# Side-chain requirements at a minibinder interface with RsfS

The covered surface of the alphaproteobacterial ribosomal silencing factor RsfS is a largely hydrophobic face of β-strands, bordered by loops and by a helical segment rich in aromatic residues. An 84-residue minibinder lies across it with its second and third helices.

Target sequence: MLSLIKSTLEDDKAEDLVTIDLTDKTSLADHMVIATGSSSRRVAAMAEHIVEAIKDAGQGRASAEGTEQGDWVLVDTGDVIVHLFRPEVRAFYNIEEMWGVENPALKQQAARLY

Starting binder sequence: SMTEKEKAEEAIEEVEELIEEVEEEIKGADEKEKRLSKRLLKNIKKIYGMVESLVEAGDDDFPIMQMALIVLIVYLRRMLKKLQ

Here is the predicted structure of the unmutated complex.
């Protein structure tokens, strides 16, 4: 599951892909994957490609929330939770902080402010 | 149909109800699950407070705020399933 999701996002040229092992942090899921798309269309497409890849591989089912807007999409596969963002949304909500992980969007945004 | 603000306010109420349910179920969890659940709930409440403040301040970016609330509801419901 995880490797299929990561390879799908890499093939789609997702930006700032972060993978978090959750097994010692929460019982919600085994892993969290967070990535950025440069446009709402790309974010929505990345989510749809993940759902299709899981279906085609026969690895269960996945659901996606937020694909109509494409600013923030949640893909729930059970054992892996995927968050896909536009850059400014990722920086603002900073969900990486929940797990003690650095948010690449904040790092890149700070470098541009000077 | 409902306005985007009214949808966000309904989602806020659902988040509040789910938080109360999670807090109750945590009481019956073992020590490890209790610790992990409390940590996650603290982070959920932090994001919830950000959204609630934006709605109260009259911010009109409701589709993104609605998505944040949906994420919290998904997390809270999964927590309840694990705790129950």
């Amino acid at each position: 599951m995880l490797s299929l999701i990561k390879s799908t996002l890499e093939d789609d040229k997702a930006e700032d892909l972060v993978t978090i092992d959750l097994t010692d942090k929460t019982s919600l899921a085994d892993h969290m994957v967070i990535a950025t798309g440069s446009s709402s269309r790309r974010v929505a497409a990345m989510a749809e490609h993940i759902v299709e890849a899981i279906k085609d591989a026969g690895q269960g089912r996945a659901s996606a929330e937020g694909t109509e807007q494409g600013d923030w999409v949640l893909v729930d596969t059970g054992d892996v939770i995927v968050h896909l963002f536009r850059p400014e949304v990722r920086a603002f909500y900073n969900i990486e902080e929940m797990w003690g992980v650095e948010n690449p969007a904040l790092k890149q945004q700070a470098a541009r402010l000077y | 149909s409902m306005t985007e603000k009214e949808k966000a306010e309904e989602a806020i109420e659902e988040v509040e109800e789910l938080i109360e349910e999670v807090e109750e179920e945590i009481k019956g969890a073992d020590e490890k699950e209790k610790r992990l659940s409390k940590r996650l709930l603290k982070n959920i409440k932090k994001i919830y407070g950000m959204v609630e403040s934006l709605v109260e301040a009259g911010d009109d970016d409701f589709p993104i705020m609605q998505m944040a609330l949906i994420v919290l509801i998904v997390y809270l419901r999964r927590m309840l399933k694990k705790l129950q």

All structures and binding effects described here come from computation, not measurement. Each design edits the binder and is compared with the current lead, the best design up to that point.

## Helix 2 against the target's loop and helical segment

Design 1 combines Leu40Ala and Asn43Phe. Binder Leu40 rests on target Leu28 and Trp99, and Asn43 on target Met98. The pair is expected to weaken binding. Phe43 reaches target Ile95 as well as Met98, but Ala40 loses Trp99, and binder Ile47 and Tyr75 part from target Met98. Poorer hydrophobic packing is a plausible cause, though neither edit is isolated.

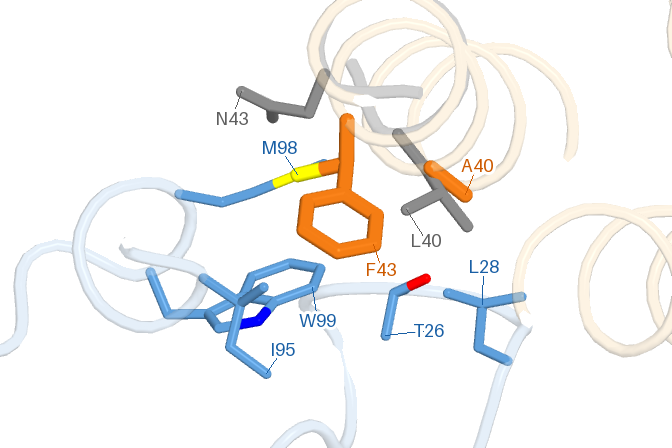
Leu40Ala and Asn43Phe near target Leu28, Ile95, Met98 and Trp99, with old side chains gray, new ones orange and target residues blue. In every panel, a dashed line is a polar contact in that particular model; some don't hold up in repeat predictions, and the text doesn't count them.

Design 2, Asn43Pro, changes only the asparagine lying against target Met98. Model output for this edit shows severely impaired binding. Pro43 still touches target Met98, so the cost probably lies in the backbone, where proline lacks the amide hydrogen that a helix uses for hydrogen bonding.

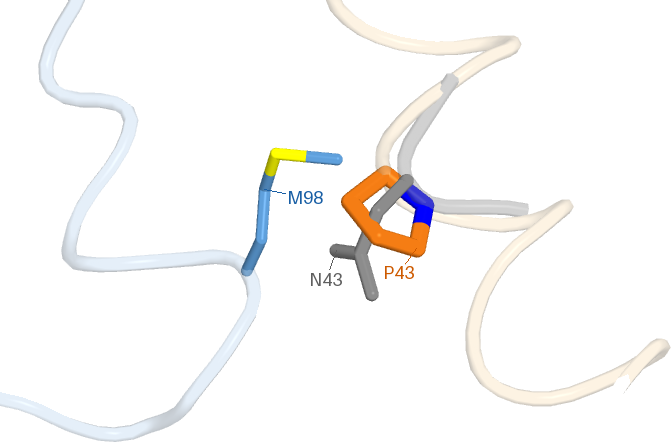
Asn43Pro beside target Met98.

Design 3, Glu33Tyr, replaces a glutamate that hydrogen-bonds to target Ser27. For this variant, predicted affinity declines sharply. Tyr33 finds no lasting partner, while binder Arg78 gains target Ile81. These contacts do not explain so large a loss, although a bulky ring may simply fit poorly here.

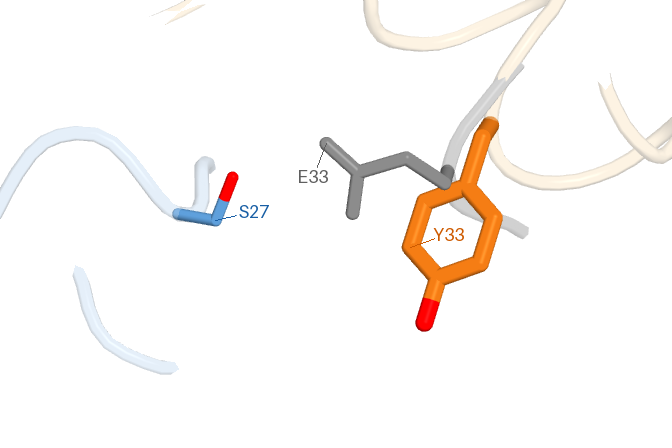
Glu33Tyr beside target Ser27.

Design 4 pairs Leu40Gln, facing target Leu28 and Trp99, with Met50Leu, facing target Phe92 and Tyr93. The edits are expected to weaken binding, so the starting design remains the current lead. Gln40 keeps both neighbors, whereas Leu50 loses Phe92. A polar amide among hydrophobic groups, the shorter reach of leucine, or both could be responsible.

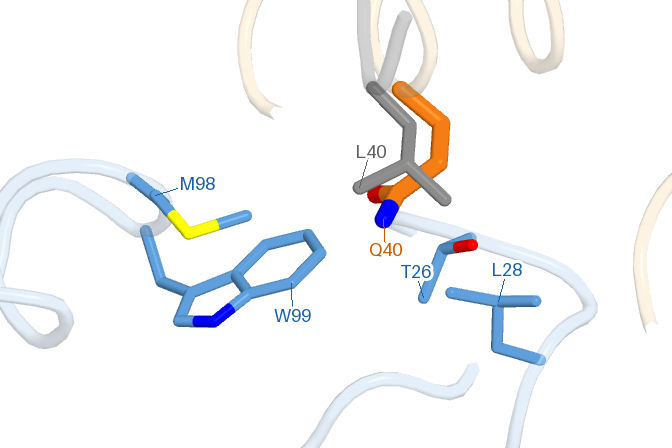
Leu40Gln among target Thr26, Leu28, Met98 and Trp99.

## The strand face and its margins

Design 5 introduces Arg78Lys in helix 3. The arginine forms a salt bridge with target Asp76, leans on target Leu28 and hydrogen-bonds to the target backbone at Leu28 and Gly78. Model output indicates improved binding, and the edit is carried forward. Lys78 gives up the backbone bonds but keeps the salt bridge and lies against target Leu28 and Ile81. Its slimmer chain may fit this hydrophobic margin better while supplying the same charge.

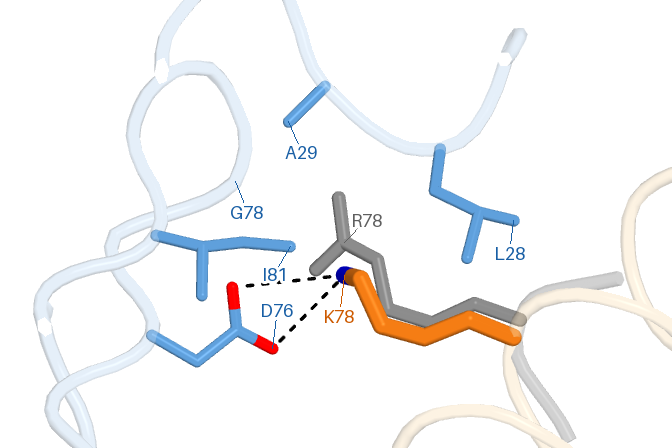
Arg78Lys near target Leu28, Asp76, Gly78 and Ile81.

Design 6 combines Ile47Met and Val71Leu. Binder Ile47, in helix 2, touches target Met98, while Val71, in helix 3, sits on target Trp72, Leu74 and His83. For this variant, computed affinity falls steeply. Both positions keep their partners and Met47 adds target Ile95, but binder Met67 loses target Val73 and Leu74. The extra bulk may lift helix 3 from the strands, though the two effects cannot be separated.

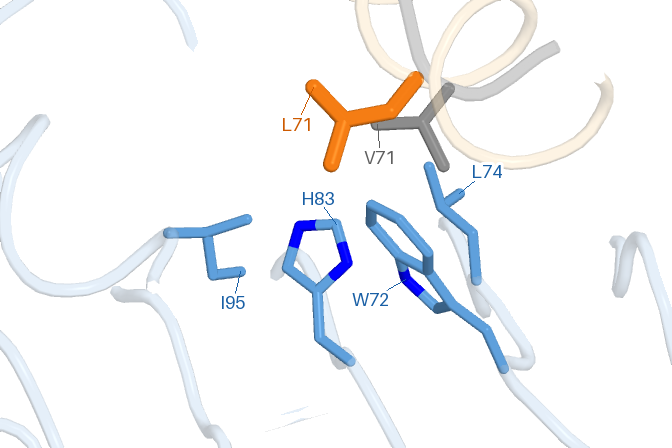
Val71Leu near target Trp72, Leu74, His83 and Ile95.

Design 7 makes Arg39Val in helix 2 and Phe62Tyr in helix 3, replacing residues that have no persistent contact with the target. The pair is expected to improve binding, and both edits join the current lead. Neither new residue engages the target steadily, so the contacts leave the gain unexplained.

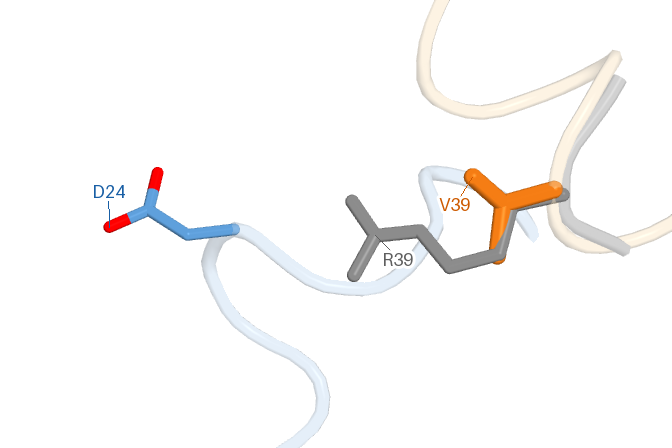
Arg39Val with target Asp24.

Design 8, Ile64Val, trims a helix 3 residue that meets target Asp71, Val89 and Tyr93. The model reports essentially unaltered binding, and Ile64 is retained. Valine reaches the same residues, suggesting that the extra carbon contributes little.

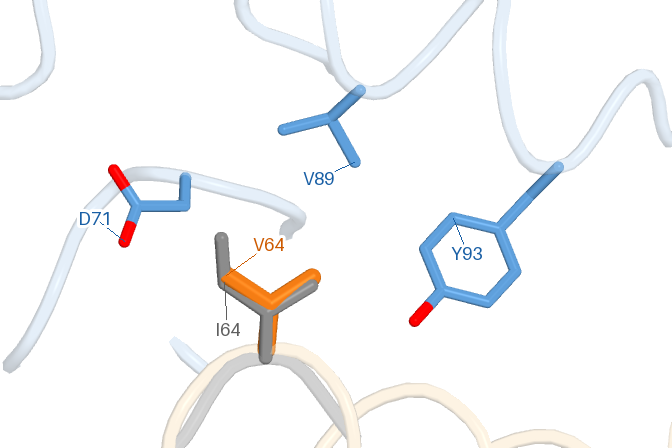
Ile64Val near target Asp71, Val89 and Tyr93.

Design 9, Lys78Asp, replaces the lysine that pairs with target Asp76 and touches target Leu28 and Ile81. Predicted affinity declines greatly, and the binder can no longer be placed reliably on the target. The likely reason is that aspartate turns attraction to Asp76 into repulsion and lacks lysine's long nonpolar stem.

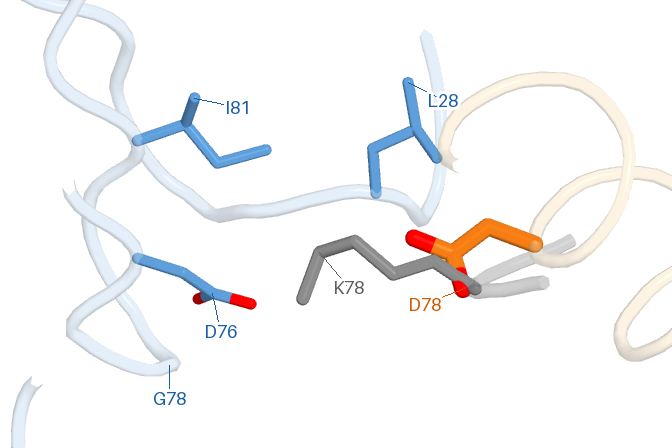
Lys78Asp with target Leu28, Asp76, Gly78 and Ile81.

## Around target Trp72 and Met98

Design 10 joins Pro63Thr and Ala68Met in helix 3. Binder Pro63 touches target Gln69, and Ala68 faces target Trp72 and Tyr93. The edits are expected to weaken binding substantially. Both keep their neighbors, but binder Met50 loses target Phe92 and Tyr93, and binder Lys32 loses a salt bridge to target Asp24. Methionine may crowd a space suited to alanine, although replacing the proline could also matter.

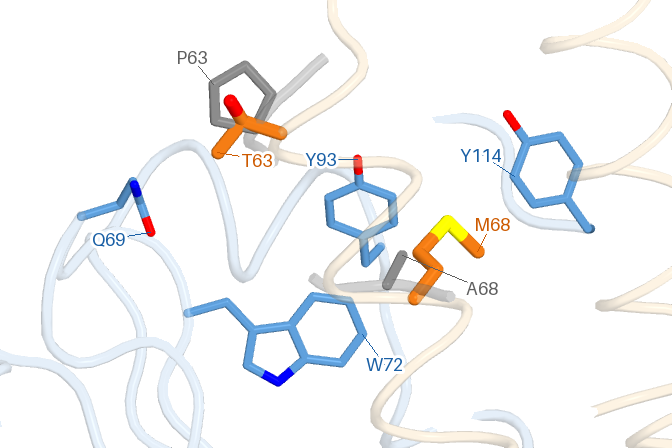
Pro63Thr and Ala68Met near target Gln69, Trp72 and Tyr93.

Design 11 is Asn43Ile. In the current lead, the asparagine both touches target Met98 and hydrogen-bonds to its backbone. Model output shows strongly impaired binding. Ile43 contacts target Met98 and Trp99, but the hydrogen bond disappears, as do the salt bridges from binder Lys32 and Lys46 to target Asp24 and Glu97, respectively. A compact polar side chain appears more useful here than added hydrophobic surface.

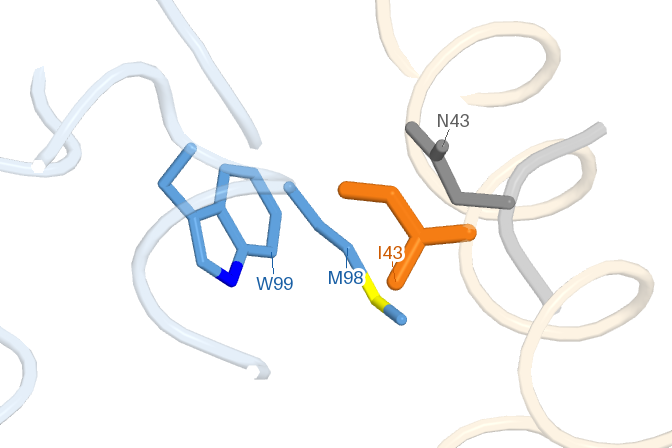
Asn43Ile beside target Met98 and Trp99.

Design 12 combines Ala68Trp and Val71Phe. The alanine lies against target Trp72 and Tyr93, and the valine against target Trp72, Leu74 and His83. For this variant, modelled affinity drops sharply, and no dependable bound arrangement emerges. There is probably too little room for both rings where helix 3 approaches the target.

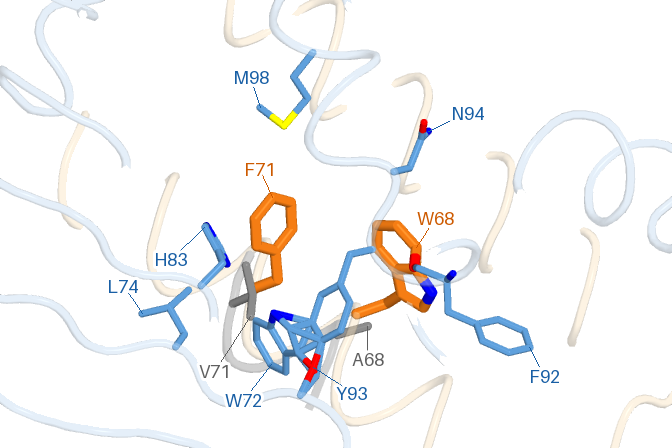
Ala68Trp and Val71Phe with target Trp72, Leu74, His83 and Tyr93.

Design 13, Tyr75Ile, replaces a helix 3 tyrosine that nestles among target Leu28, Ile81, His83 and Met98 and hydrogen-bonds to His83. The edit is expected to weaken binding greatly. Ile75 only grazes target Leu28, and binder Met67 and Val71 lose part of their hold on the strands. Tyrosine's reach and hydroxyl group seem to anchor this stretch of helix.

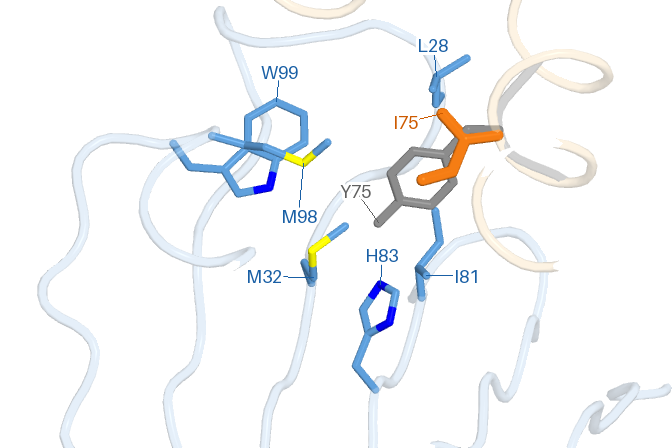
Tyr75Ile among target Leu28, Ile81, His83 and Met98.

Design 14, Ile47Phe, changes a helix 2 residue whose target partner is Met98. Model output indicates improved binding, and the edit enters the current lead. Phe47 spans target Trp72, Tyr93, Ile95 and Met98. Binder Ile44 and Leu54 gain target Met98 and Tyr93, respectively, although binder Met50 loses its aromatic partners and Lys32 its salt bridge. The ring probably fills a hydrophobic recess between the target's strands and helical segment.

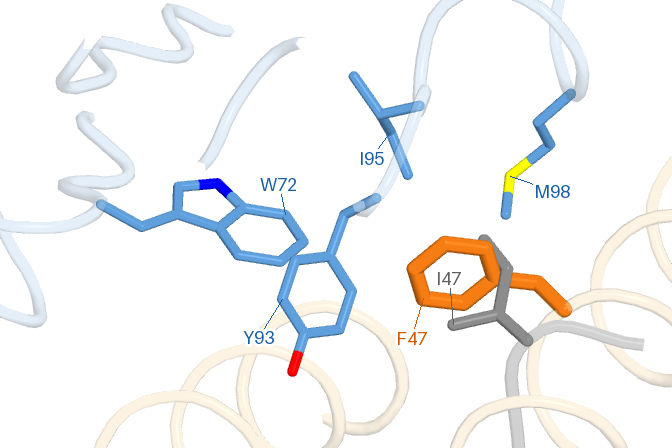
Ile47Phe among target Trp72, Tyr93, Ile95 and Met98.

## The amino-terminal ends of the binding helices

Design 15, Ile64Leu, reshapes the side chain beside target Asp71, Val89 and Tyr93. Predicted affinity holds about steady, and the edit is not adopted. Leu64 trades target Asp71 for Trp72, and binder Asp60 gains a hydrogen bond to target Tyr93. The site appears tolerant of similar aliphatic residues.

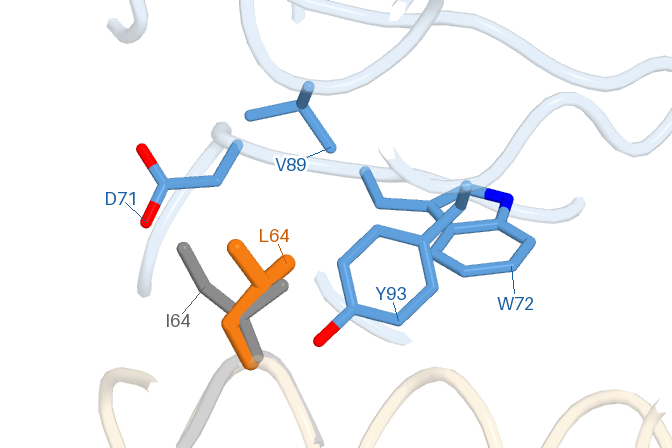
Ile64Leu near target Asp71, Trp72, Val89 and Tyr93.

Design 16 couples the same Ile64Leu edit with Glu33Asp, shortening the residue that bonds to target Ser27. The pair is expected to leave binding roughly as is, and the current lead stands. Leu64 again meets target Trp72, while Asp33 has no stable partner. The Ser27 bond therefore seems dispensable here, which suggests that its loss alone does not account for the Glu33Tyr result.

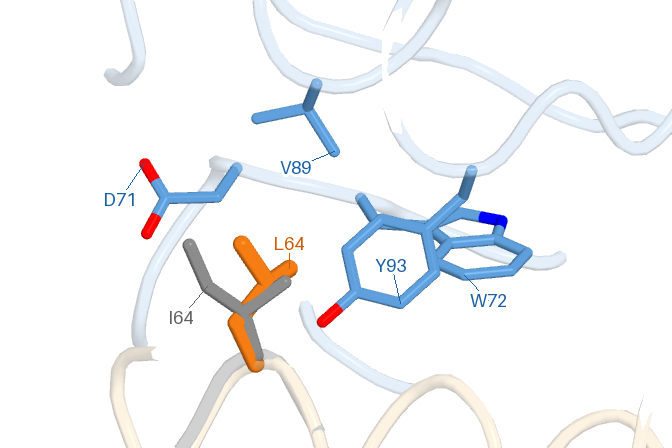
Ile64Leu in design 16, with target Asp71, Trp72, Val89 and Tyr93.

Design 17, Met67Trp, replaces a helix 3 methionine stretched across target Glu65, Gly66, Trp72, Val73 and Leu74. The model reports severely impaired binding. Trp67 hydrogen-bonds to the backbone of target Trp72 but loses Val73 and Leu74, and binder Ile44, Phe47 and Leu54 also lose packing. The rigid ring probably cannot follow the strand surface as methionine does, and shifts the binder.

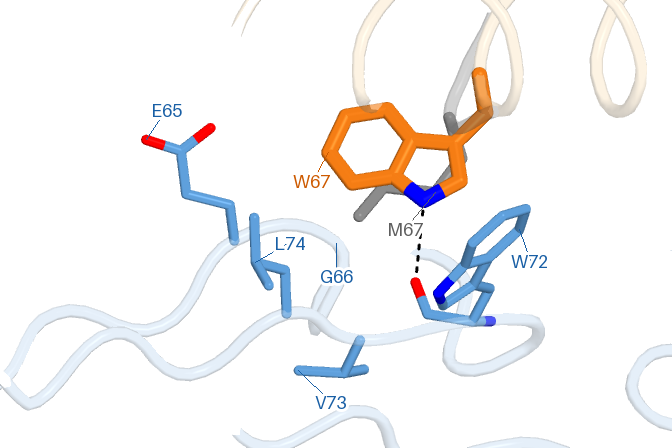
Met67Trp near target Glu65, Gly66, Trp72, Val73 and Leu74.

## The assembled interface

The best design overall is design 14, which carries Arg39Val, Ile47Phe, Phe62Tyr and Arg78Lys. It is predicted to bind far better than the starting design, and its interface is modelled with confidence.

Final binder sequence: SMTEKEKAEEAIEEVEELIEEVEEEIKGADEKEKRLSKVLLKNIKKFYGMVESLVEAGDDDYPIMQMALIVLIVYLRKMLKKLQ

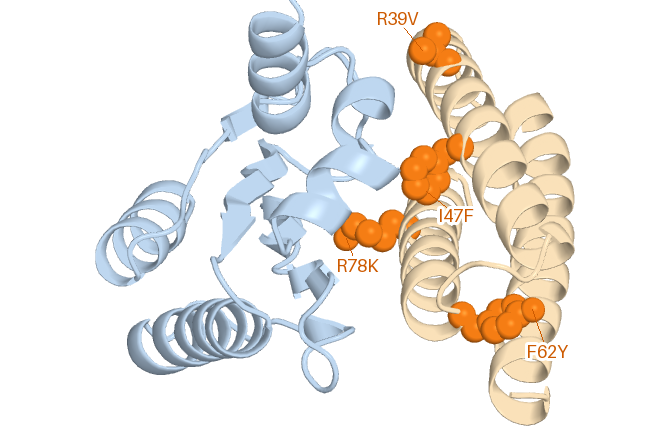
The whole final complex, with the target pale blue, the binder pale orange and side chains that differ from the start as orange spheres.

The predictions favor a binder whose helix 3 lies close against the strands, with flexible Met67, small residues at 68 and 71, and Tyr75 bonded to target His83. Binder position 78 calls for a positive charge opposite target Asp76, with lysine preferred to arginine. On helix 2, they favor phenylalanine at 47 and asparagine at 43, both against target Met98, and probably leucine at 40. The evidence for binder positions 40, 68 and 71 comes only from paired edits, as does the unexplained benefit of Val39 with Tyr62.

Binder position 64 accepts isoleucine, valine or leucine, and position 33 either acidic residue. The predictions disfavor a negative charge at 78, proline or hydrophobic replacements at 43, tyrosine at 33, isoleucine at 75, and added bulk at 67, 68 or 71.